A nanobody against a fungal ASCH domain

A lysine sat in a loop just ahead of a short helix on the target, an ASCH domain-containing protein from Agaricomycetes, and two aspartates of the starting nanobody met its charge. All structures and binding effects described here were computed, and none was measured.

Target sequence: MKKRKSEASSSSQSKRSRASKSSSPATSKADILISIKPVYMNHILQRTKNHEFRKYLISNTVERMWLYVSSPDQTLRYIATISRGKTPGEIEVEDGMGNADFNAGLQGVAAYAYEIKELYQLNEPLALTEMQERYGATFPQRFSYMSEKMVGEIVLEDQIRLF

Starting nanobody: EVQLVESGGGLVQPGGSLRLSCAASGFAMSKYVMSWVRQAPGKGLEWVADISSNGDYTYYVDSVKGRFTISRDNAKKSLYLQMNSLRAEDTAVYYCARDTFPSSDGELYQHRGQGTLVTVSS

Residues are numbered sequentially along each chain, not by an antibody scheme. Each round began from the parent sequence, the best design up to that point.

Round 1 tested D99N/F101H in CDR3. Binder D99 had formed a salt bridge with that lysine, target K37, and both hydrogen-bonded to and rested against target Y40. Binder F101 had lain against target F53 and F102. The pair scored far below the parent sequence and could not be placed reliably on the target. Lost charge, a more polar ring or both could have been responsible.

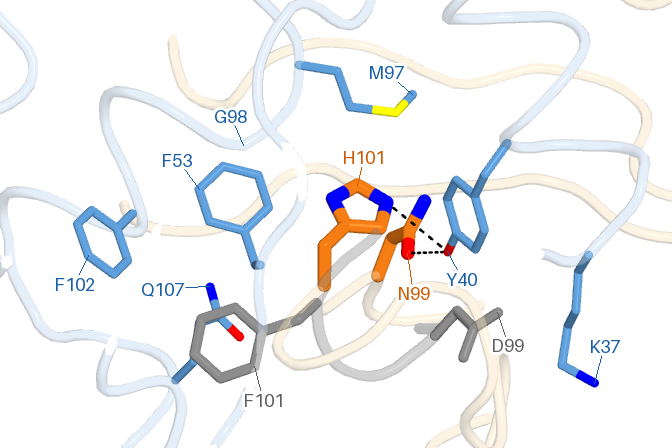
D99N/F101H near target K37, Y40, F53 and F102, with old side chains gray, new ones orange and target residues blue. Here and below, any dashes link polar atoms that lie close in one sampled model; the discussion ignores those that don't recur across predictions.

Round 2 made the replacement V33I in CDR1, where the valine had nestled against V39 and Y40 of the target helix. It was predicted to weaken binding, and no dependable binding mode emerged. Even one extra carbon seemed too much for this space.

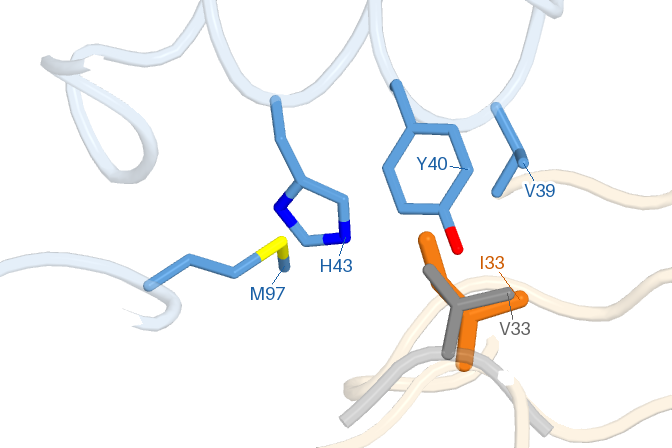
V33I beside target V39, Y40, H43 and M97.

Round 3 tried N54H in CDR2, at a residue with no lasting target contact. The variant scored level with the parent sequence and was not kept. Histidine found no steady partner either, which probably explained the indifference.

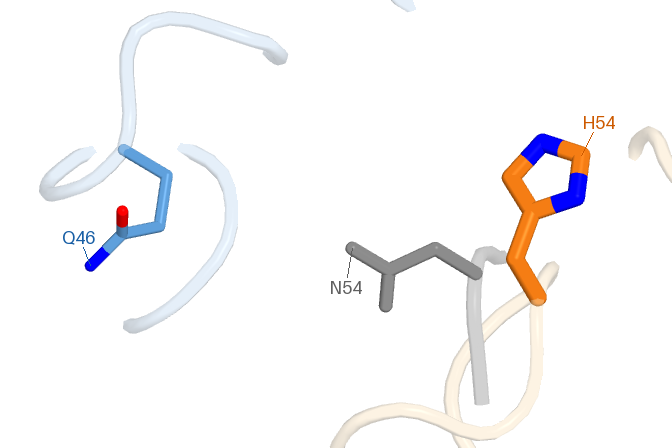
N54H with target Q46.

In round 4, V33Y put an aromatic ring in place of the valine touching target V39 and Y40. The modelled interface deteriorated sharply, leaving the nanobody's position uncertain. The ring was probably too bulky to fit against the helix.

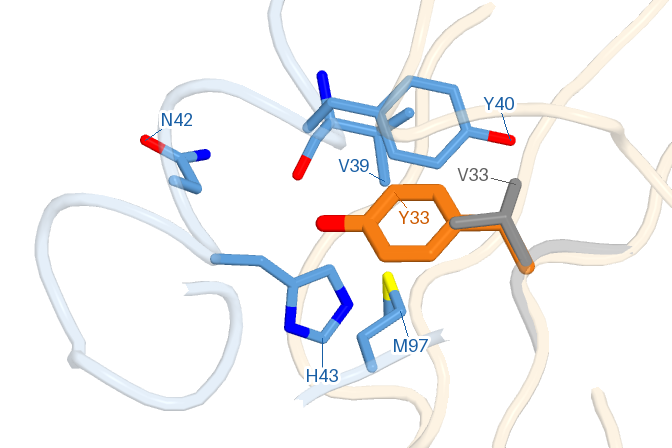
V33Y laid onto the earlier pose, near target V39, Y40 and H43.

Round 5 combined Y57V/D99G. Binder Y57 in CDR2 had leaned on target N42, while D99 had held target K37 and Y40. The combination was predicted to weaken binding greatly and gave no settled complex. Removing an acid beside the lysine was a plausible cause, although this round could not separate the two replacements.

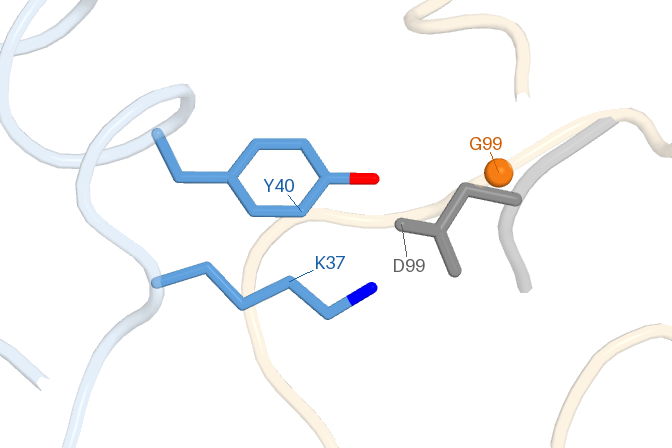
D99G overlaid on the earlier pose, with target K37 and Y40.

Round 6 introduced Y59R in CDR2. The tyrosine had covered target P38 and V39 and hydrogen-bonded to target N42. Arginine scored far below it, with no trustworthy placement. A flexible cation was probably a poor substitute for a flat ring on this nonpolar patch near target K37.

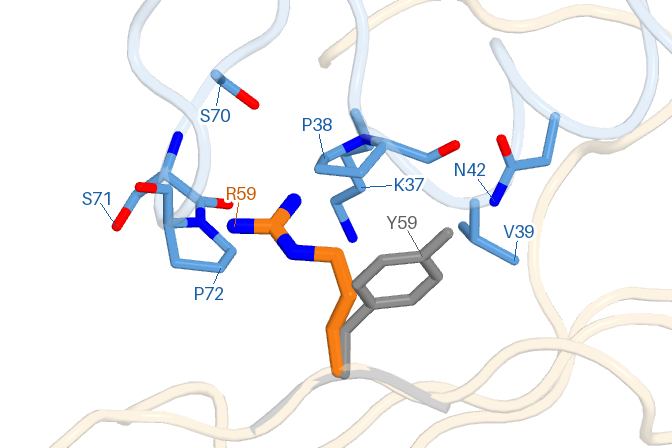
Y59R superimposed on the earlier pose, near target K37, P38, V39 and N42.

Round 7 tested V33L, again at the contact with target V39 and Y40. The modelled interface deteriorated severely and lost its defined arrangement. All three larger residues had now fared worse than valine, suggesting a tight limit on size.

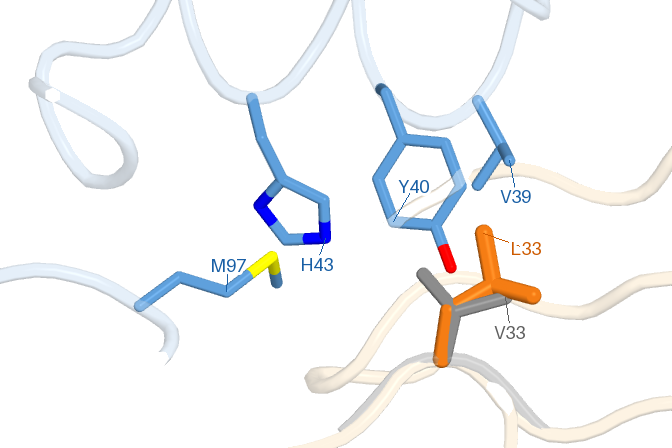
V33L laid onto the earlier pose, beside target V39 and Y40.

Round 8 paired D50K/P102V. Binder D50 in CDR2 had made a salt bridge to target K37 and touched V39. Binder P102 in CDR3 had contacted target Y40, K49, F53 and M97, with a backbone hydrogen bond to K49. The variant scored far below the parent sequence and did not dock convincingly. Repulsion between lysines was a likely contributor, but losing the rigid proline may also have mattered.

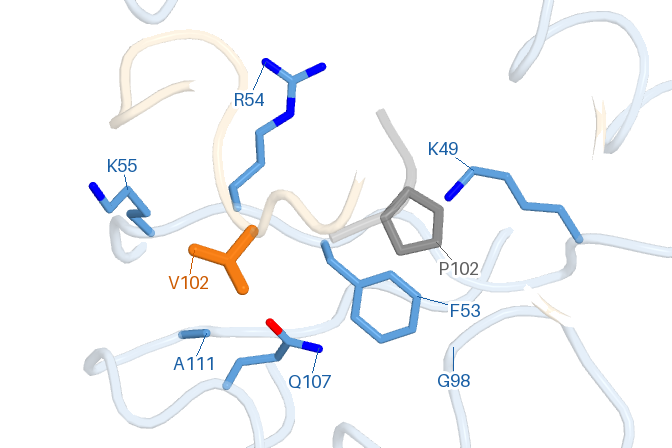
P102V overlaid on the earlier pose, near target K49, F53 and R54.

Round 9 tried S52Q in CDR2, where serine had only grazed target V39 and H43. This was predicted to weaken binding, and the bound orientation became unclear. The longer glutamine may have lacked room beside the helix.

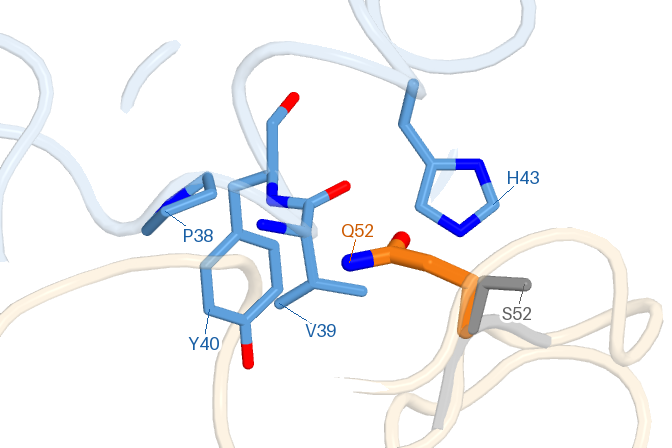
S52Q superimposed on the earlier pose, with target P38, V39, Y40 and H43.

Round 10 made P102W/S103M in CDR3. The proline had sat among target Y40, K49, F53 and M97, and the serine had brushed target Y40, E52, F53 and R54. The pair scored below the parent sequence, without a reliable complex to inspect. Added bulk or a changed loop shape might have been the cause.

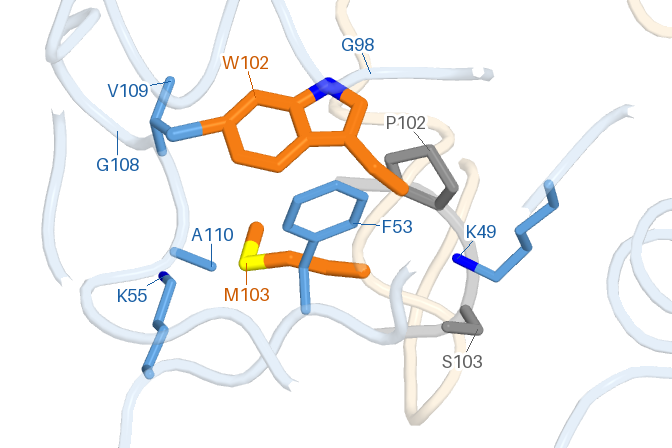
P102W/S103M near target K49, F53 and K55.

Round 11 tested Y57V alone, at the contact with target N42. The modelled interface improved, and the variant became the parent sequence. Valine still rested on N42, although binder P102 lost its hydrogen bond to target K49 and its contact with M97. These contacts did not explain the gain, but the result pointed to D99G as the harmful replacement in round 5.

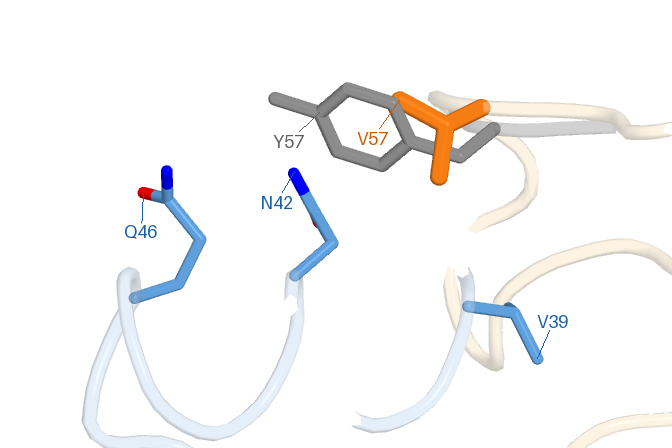
Y57V beside target V39, N42 and Q46.

In round 12, D99P replaced the aspartate that engaged target K37 and Y40. It was predicted to weaken binding greatly, and no credible placement was found. As with asparagine and glycine earlier, the loop lost an acid and gained none nearby, a possible common cause. Proline may also have distorted the backbone.

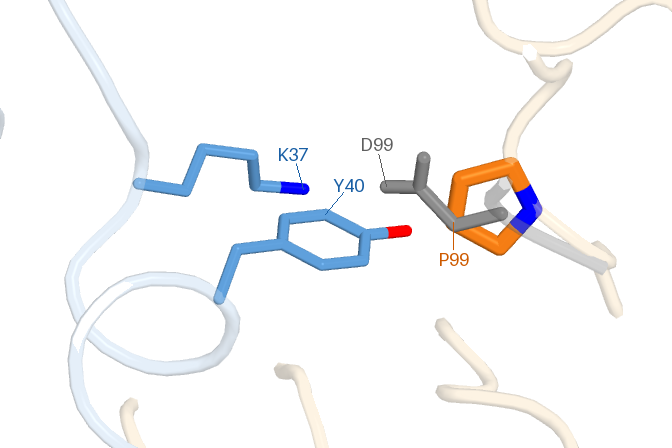
D99P laid onto the earlier pose, with target K37 and Y40.

Round 13 made S53T in CDR2, where serine had formed a backbone hydrogen bond with target H43. Threonine scored above the parent sequence and was carried forward with Y57V. It kept the bond and also pressed against H43, so its extra methyl group probably filled a small gap.

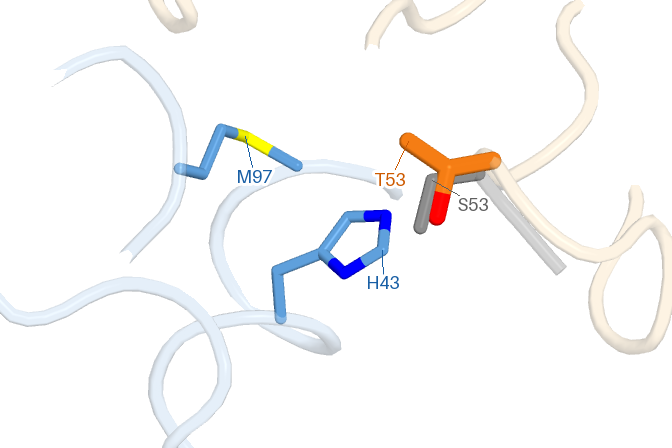
S53T with target H43 and M97.

Round 14 combined D99G/T100D. Binder D99 had been bonded to target K37 and Y40, whereas T100 had no consistent partner. The modelled interface improved greatly, and both replacements joined the parent sequence. G99 and D100 only skimmed target Y40, but new hydrogen bonds linked binder E107 to target Y40 and binder Y109 to target K37. Flexible glycine and a relocated acid may together have let CDR3 settle differently. Since glycine had fared badly without D100, and T100D was never tested alone, the gain belonged to the pair.

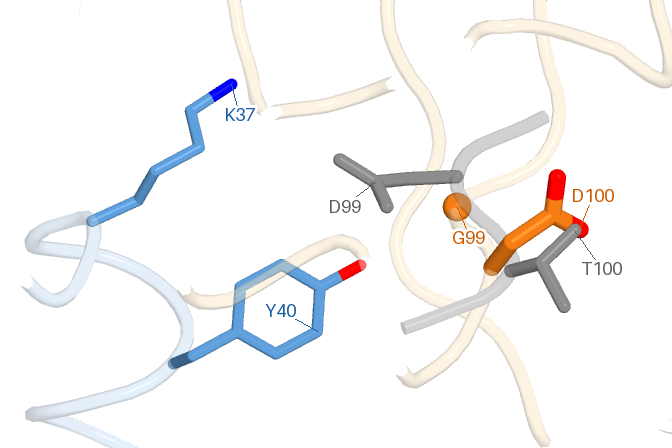
D99G/T100D beside target K37 and Y40.

Round 15 tested S103L/Q110Y. Binder S103 by then lay against target Y40, and Q110 lightly touched target G108 and V109. The variant scored below the parent sequence. Y110 hydrogen-bonded to target K55 and rested on V109, but L103 made no steady contact, and both hydrogen bonds gained in round 14 disappeared. Those losses apparently outweighed the new contacts.

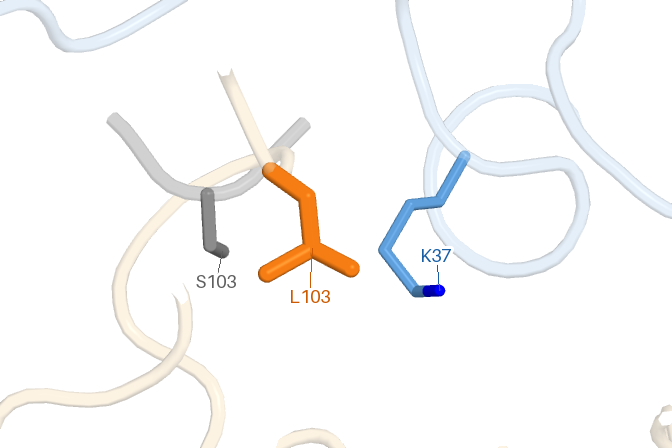
S103L near target K37, with the old binder laid onto the new pose.

Round 16 tried S104L in CDR3, where serine had made glancing contact with target S35, I36, K37 and R54. Predicted binding was essentially unchanged, and the parent sequence stayed. Leucine met target R54 and binder F101 gained contact with target D101, but the hydrogen bond from binder E107 to target Y40 was lost. These changes may have cancelled out.

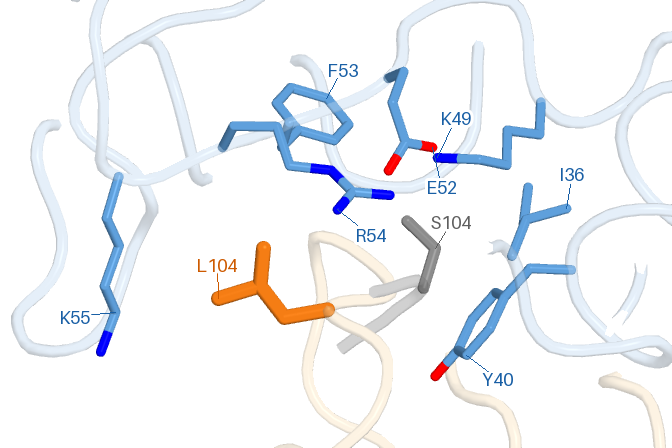
S104L near target I36, Y40, F53 and R54.

The best design carried S53T/Y57V/D99G/T100D. It scored far above the start, and its interface was predicted with confidence.

Final nanobody: EVQLVESGGGLVQPGGSLRLSCAASGFAMSKYVMSWVRQAPGKGLEWVADISTNGDVTYYVDSVKGRFTISRDNAKKSLYLQMNSLRAEDTAVYYCARGDFPSSDGELYQHRGQGTLVTVSS

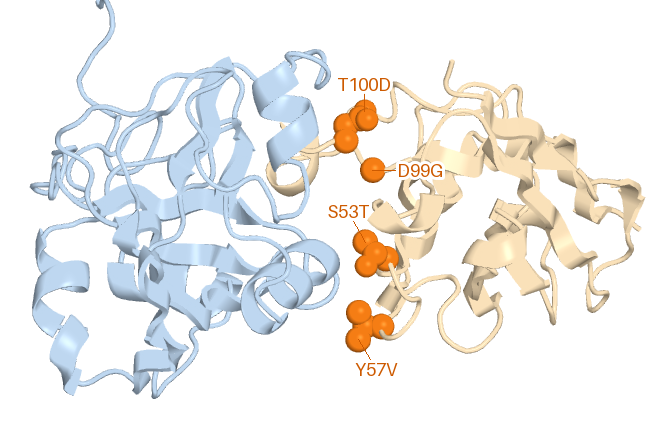
The whole final complex, with the target pale blue, the binder pale orange and side chains that differ from the start as orange spheres.

The predictions favored a close fit along the target helix. That meant a residue no larger than valine at binder position 33 against target V39 and Y40, small S52 and T53 against target H43, compact V57 on target N42, and the Y59 ring over target P38, V39 and P72. Around target K37 and Y40, they favored acidic and hydrogen-bonding partners, namely binder D50, E107 and Y109, with G99 and D100 together and serine retained at 103. Aromatic residues completed the modelled interface: binder F101 on target F53, framework W47 on target P72, and binder Y32 hydrogen-bonded to target D101. The predictions disfavored added bulk at binder positions 33 and 52, and variants that brought positive charge near target K37, replaced binder P102, or removed the acid at 99 without supplying one at 100.